# Side-chain swaps in a minibinder against a Rhodospirillales cyclase

A phenylalanine, set beside a proline on one strand of a cyclase from Rhodospirillales, met both helices of a 65-residue minibinder. Around it lay a largely hydrophobic site with several acidic side chains. Every structure and binding outcome here was predicted by a model, and none was measured in an experiment.

The target sequence: MWTGDEADRPPLDIDARWIRVTEVRSPFVLFEFTIGDPDLTVELIMPYPAFEEFRRVQHAIVDISPEAAAPLRALAARTPAAVAM

The starting binder: SDEERAEIKKILKEIVESLKKRVEESGEEIVKEIAEELGVDEDEAKEMIEIQKKKLDRALALLSA

Each variant was made by swapping binder residues in the parent, meaning the best design up to that point.

1. With tyrosine in place of Leu38, predicted affinity increased. Late in the first helix, leucine had touched the target's Pro27 and Pro49. Tyrosine kept both, reached target Leu75 and made a backbone hydrogen bond to target Arg78. The larger ring probably covered this patch more fully, and this variant became the parent.

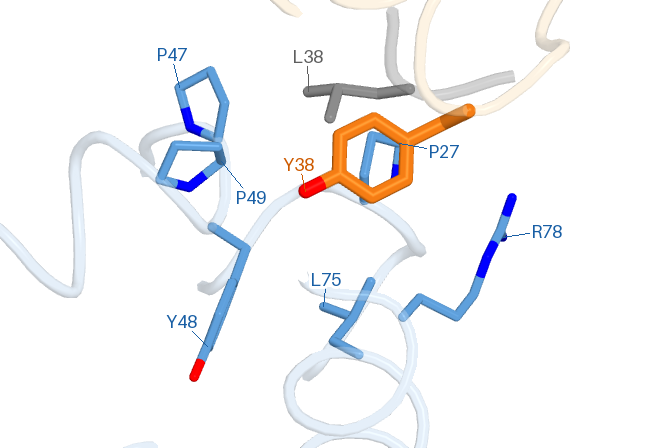
Tyrosine (orange) in place of Leu38 (gray), with target residues including Pro27, Pro49, Leu75 and Arg78 in blue. Here and below, any dashes link polar atoms that lie close in one sampled model; the description keeps to bonds found in a majority of the models.

2. Phenylalanine in place of Val40, in the binder's loop, ranked worse. The ring rested on target Pro27, which valine had only grazed, while binder Lys55 stopped packing against target Glu43. The contacts gave no clear cause, though the loop may have accommodated the bulk poorly.

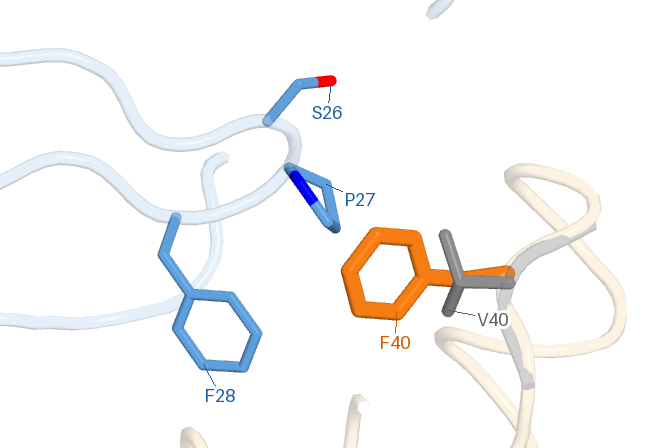
Phenylalanine in place of Val40, with target Ser26, Pro27 and Phe28.

3. Aspartate in place of Ala59, in the second helix, left predicted affinity about the same. It stayed against target Val42 and added a hydrogen bond to the backbone of target Glu43. The cost of stripping water from a charge may have cancelled that gain.

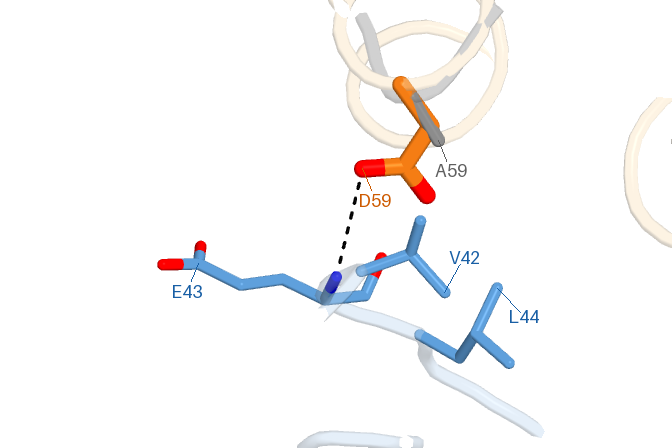
Aspartate in place of Ala59, with target Val42, Glu43 and Leu44.

4. Alanine in place of Leu19 weakened the modelled interaction. From the middle of the first helix, leucine had reached the target's Met46 and Phe54, whereas alanine made no lasting contact. A lone methyl group was presumably too short to cover this hydrophobic patch.

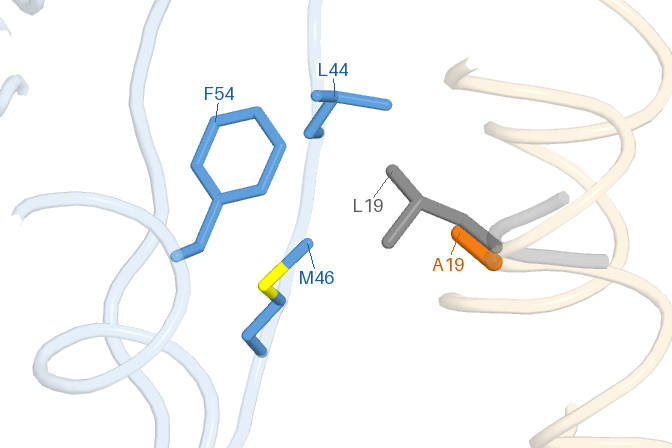
Alanine in place of Leu19, with target Leu44, Met46 and Phe54.

5. Methionine in place of Ile15, with isoleucine in place of Gln52, was predicted to be harmful. Methionine kept the contacts with target Phe33 and Phe54. Isoleucine, on the second helix, traded target Met46 for Phe28 and lost glutamine's hydrogen bond to the backbone of target Ile45. Contacts elsewhere slipped too, and neither swap could be blamed alone.

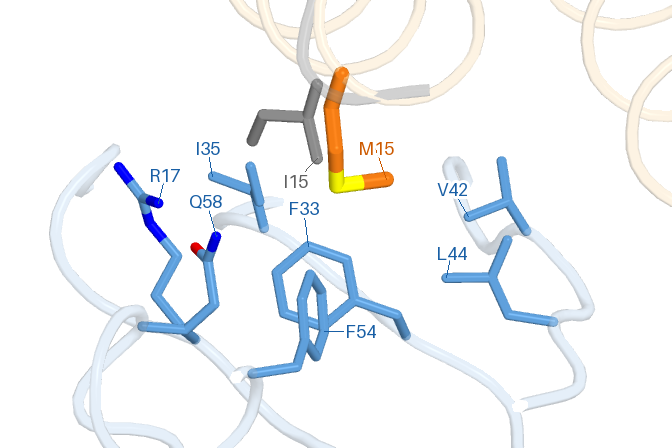
Methionine in place of Ile15, with target Phe33, Ile35, Leu44 and Phe54.

6. Isoleucine in place of Leu12 was predicted to be harmless. This first-helix position kept target Ile35 and exchanged target Phe33 and Leu40 for Val42. One set of hydrophobic contacts apparently served as well as the other, and the parent stayed.

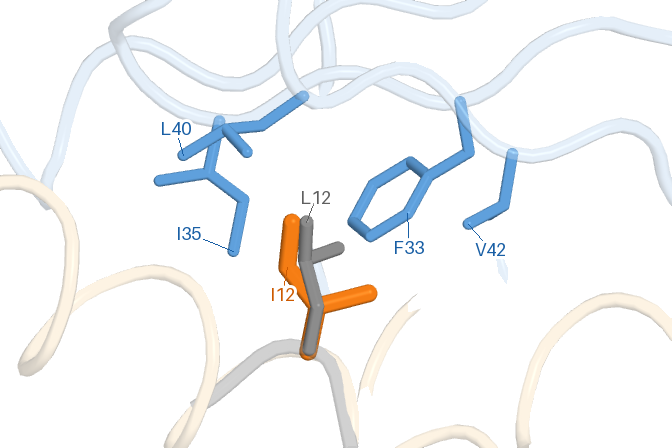
Isoleucine in place of Leu12, with target Phe33, Ile35, Leu40 and Val42.

7. Asparagine in place of Ile8 and alanine in place of Gln52 together ranked level with the parent. Asparagine gave up packing against target Leu12, Ile14 and Leu40 but bonded to the backbone of that Ile14, perhaps in compensation. Alanine still touched target Ile45 without the hydrogen bond, suggesting that this bond was dispensable.

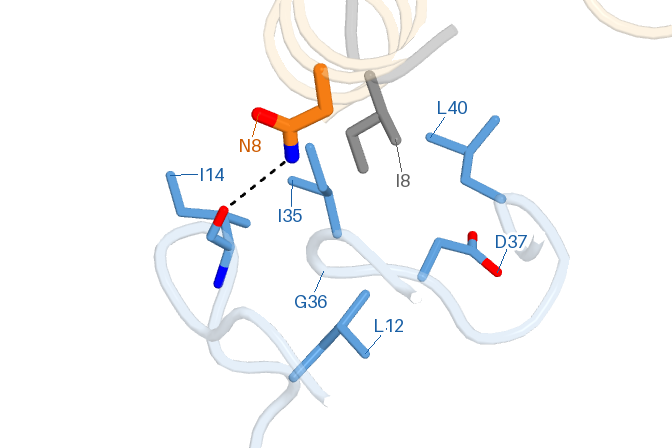
Asparagine in place of Ile8, with target Leu12, Ile14, Ile35 and Leu40.

8. For tryptophan in place of Arg5 and asparagine in place of Arg22, the predicted effect was neutral. The first helix lost its salt bridges to target Asp37 and Glu53. Tryptophan lay against the target's Leu12, Asp39 and Leu40, while asparagine found no stable partner. Either the bridges were worth little or the new packing made up for them.

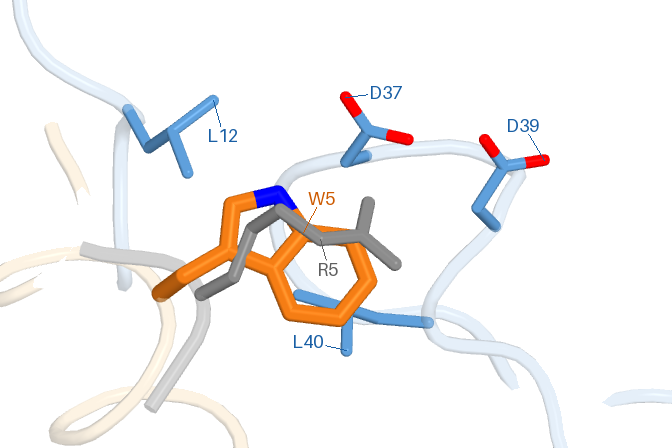
Tryptophan in place of Arg5, with target Leu12, Asp37, Asp39 and Leu40.

9. Glutamate in place of Arg22, paired with alanine in place of Gln52, hardly moved predicted affinity. The salt bridge to target Glu53 and the hydrogen bond to target Ile45 both disappeared. Neither seemed essential, although new hydrophobic contacts elsewhere may have cushioned the loss.

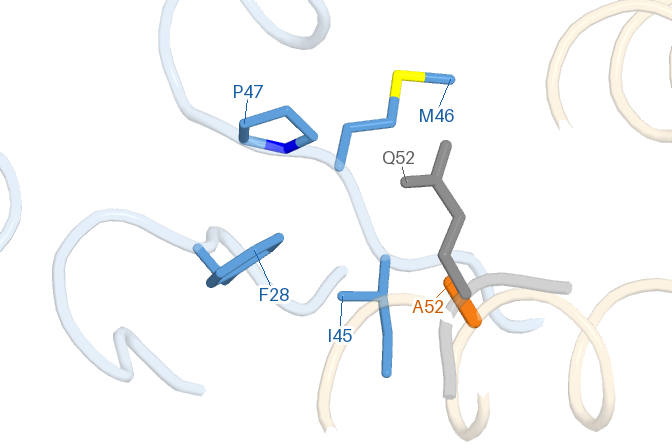
Alanine in place of Gln52, with target Phe28, Ile45, Met46 and Pro47.

10. With valine in place of Ile49, the modelled interaction held steady. Both side chains reached target Phe28 from the second helix, so isoleucine's extra carbon apparently added little.

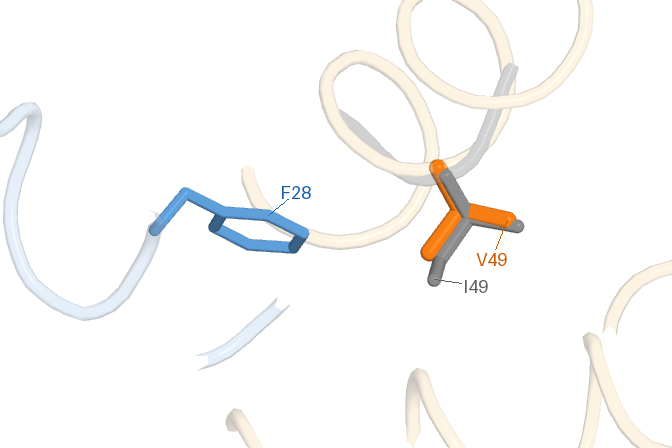
Valine in place of Ile49, with target Phe28.

11. Isoleucine in place of Glu37, together with phenylalanine in place of Leu62, strengthened the modelled interaction. Glutamate had only brushed target Arg78, whereas isoleucine settled against the target's Pro80 and Val83, nonpolar partners suited to its branched side chain. Near the end of the second helix, phenylalanine reached target Val42, where leucine had made no consistent contact. Either addition could have helped, and both passed into the new parent.

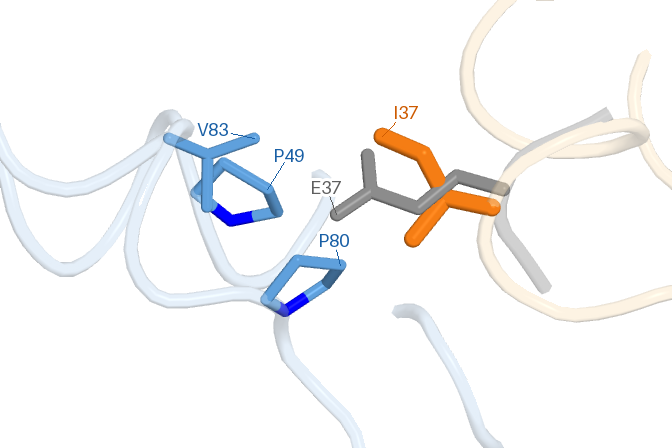
Isoleucine in place of Glu37, with target Pro49, Pro80 and Val83.

12. Methionine in place of Glu4 made no appreciable difference to predicted affinity. At the start of the first helix, it kept target Leu12 and traded target Pro11 for Ile14, apparently an even exchange.

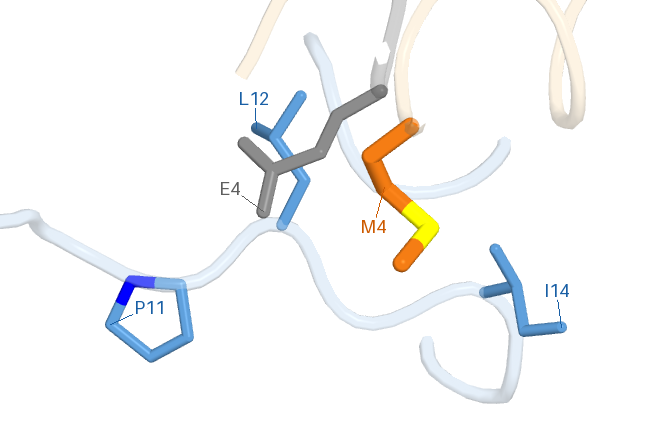
Methionine in place of Glu4, with target Pro11, Leu12 and Ile14.

13. Lysine in place of Arg5 and tyrosine in place of Phe62 ranked about the same as the parent. Lysine kept the salt bridge to target Asp37 and added one to target Asp39. Tyrosine stayed on target Val42 and bonded to the backbone of that same Asp39. Competition from water may have left these polar additions with little net value.

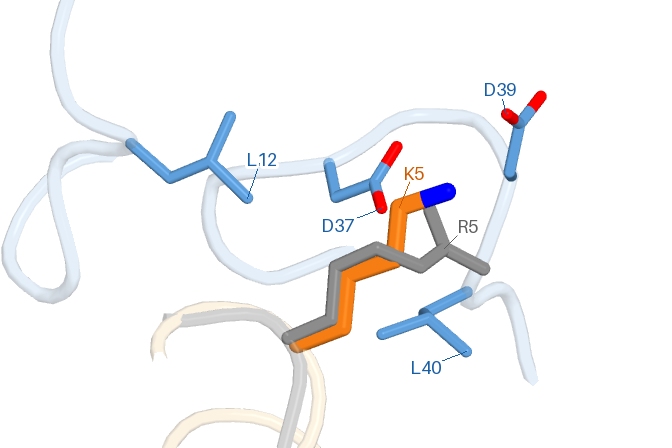
Lysine in place of Arg5, with target Leu12, Asp37, Asp39 and Leu40.

14. Leucine in place of Glu4 had a neutral predicted effect. It held target Leu12 and let go of target Pro11. As with methionine, a hydrophobic side chain seemed to offer no advantage here.

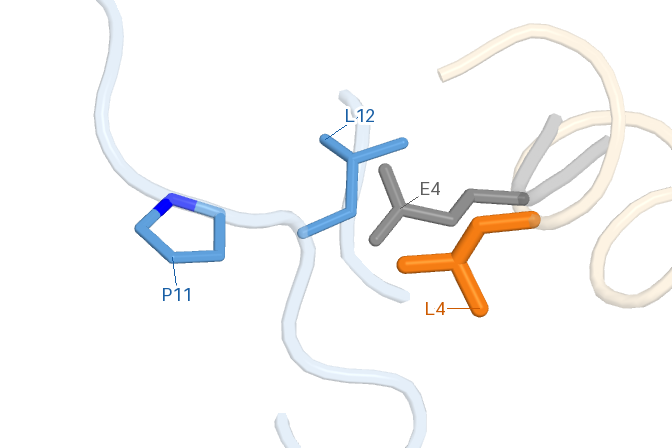
Leucine in place of Glu4, with target Pro11 and Leu12.

15. With isoleucine in place of Leu12 and glutamate in place of Ile34, predicted affinity decreased. Position 12 shifted its contacts as it had when swapped alone in the earlier parent, so suspicion fell on position 34. There glutamate met the same target residues as isoleucine had, Pro27, Phe28 and Pro47, but probably paid for holding a charge against nonpolar rings.

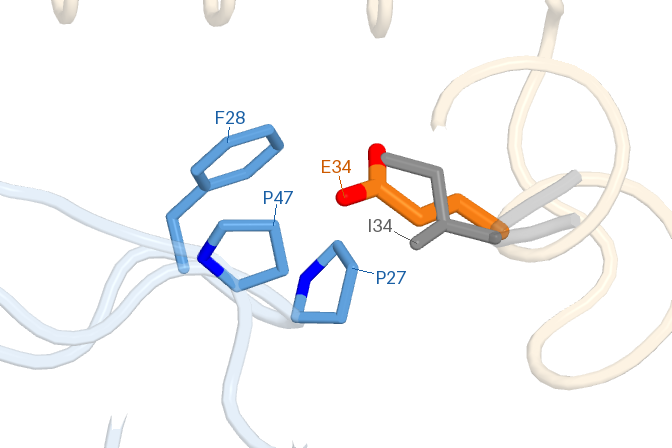
Glutamate in place of Ile34, with target Pro27, Phe28 and Pro47.

16. Alanine in place of Ile34, combined with tryptophan in place of Tyr38, had a negative predicted effect. Alanine kept target Pro27 but lost Phe28 and Pro47. Tryptophan lost target Pro49 and the hydrogen bonds that this parent's tyrosine made to target Arg78 and Thr79. Either swap, or both, could have loosened the fit.

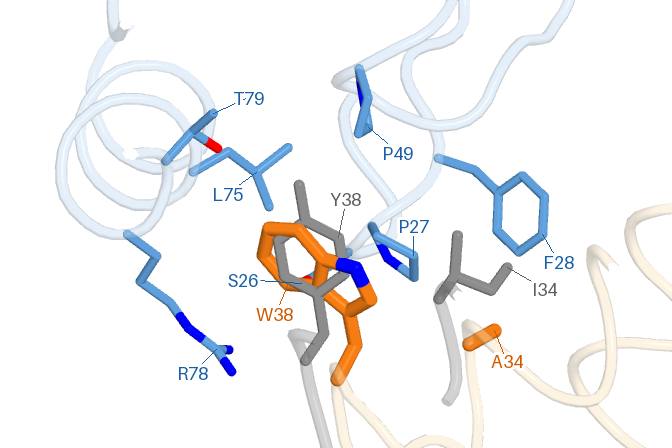
Tryptophan in place of Tyr38 and alanine in place of Ile34, with target Pro27, Phe28, Pro49, Leu75, Arg78 and Thr79.

17. Leucine in place of Glu4 and leucine in place of Phe62 left the modelled interaction about as strong as before. Position 4 touched target Leu12 and Ile14 rather than Pro11 and Leu12, and position 62 lost target Val42. Since the first swap had been neutral alone, the phenylalanine looked dispensable, pointing to binder Ile37 as the likelier source of the gain in variant 11.

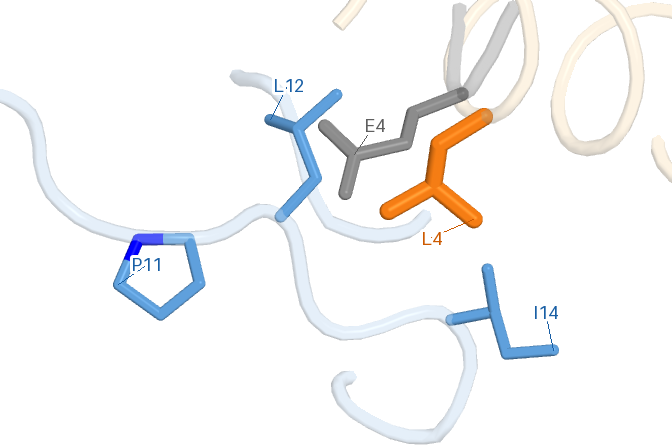
Leucine in place of Glu4, with target Pro11, Leu12 and Ile14.

The best design was variant 11, which carried Ile37, Tyr38 and Phe62. It ranked better than the starting binder, and its interface was predicted with confidence.

Its sequence: SDEERAEIKKILKEIVESLKKRVEESGEEIVKEIAEIYGVDEDEAKEMIEIQKKKLDRALAFLSA

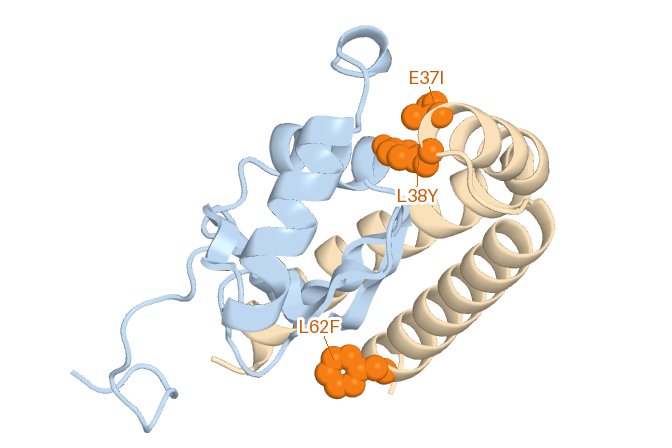
The final complex, with the target in pale blue, the binder in pale orange and the side chains that differ from the start as orange spheres.

So what did this target want from a binder? The predictions favored hydrophobic coverage from the first helix. That meant tyrosine at position 38 against the target's Pro27, Pro49 and Leu75, and a side chain of leucine's reach at 19 against target Met46 and Phe54. Paired swaps also suggested isoleucine at 34, facing target Phe28 and the nearby prolines, and at 37, facing target Pro80 and Val83.

Binder positions 4, 5, 12, 22, 49, 59 and 62 tolerated the alternatives tried, and extra polar bonds around target Asp39 and Glu43 brought no predicted gain. The predictions argued against shrinking position 19 to alanine, putting phenylalanine in the loop at 40 and, most likely, placing a negative charge at 34. They also disfavored two pairs whose members were never tested alone: methionine at 15 with isoleucine at 52, and alanine at 34 with tryptophan at 38.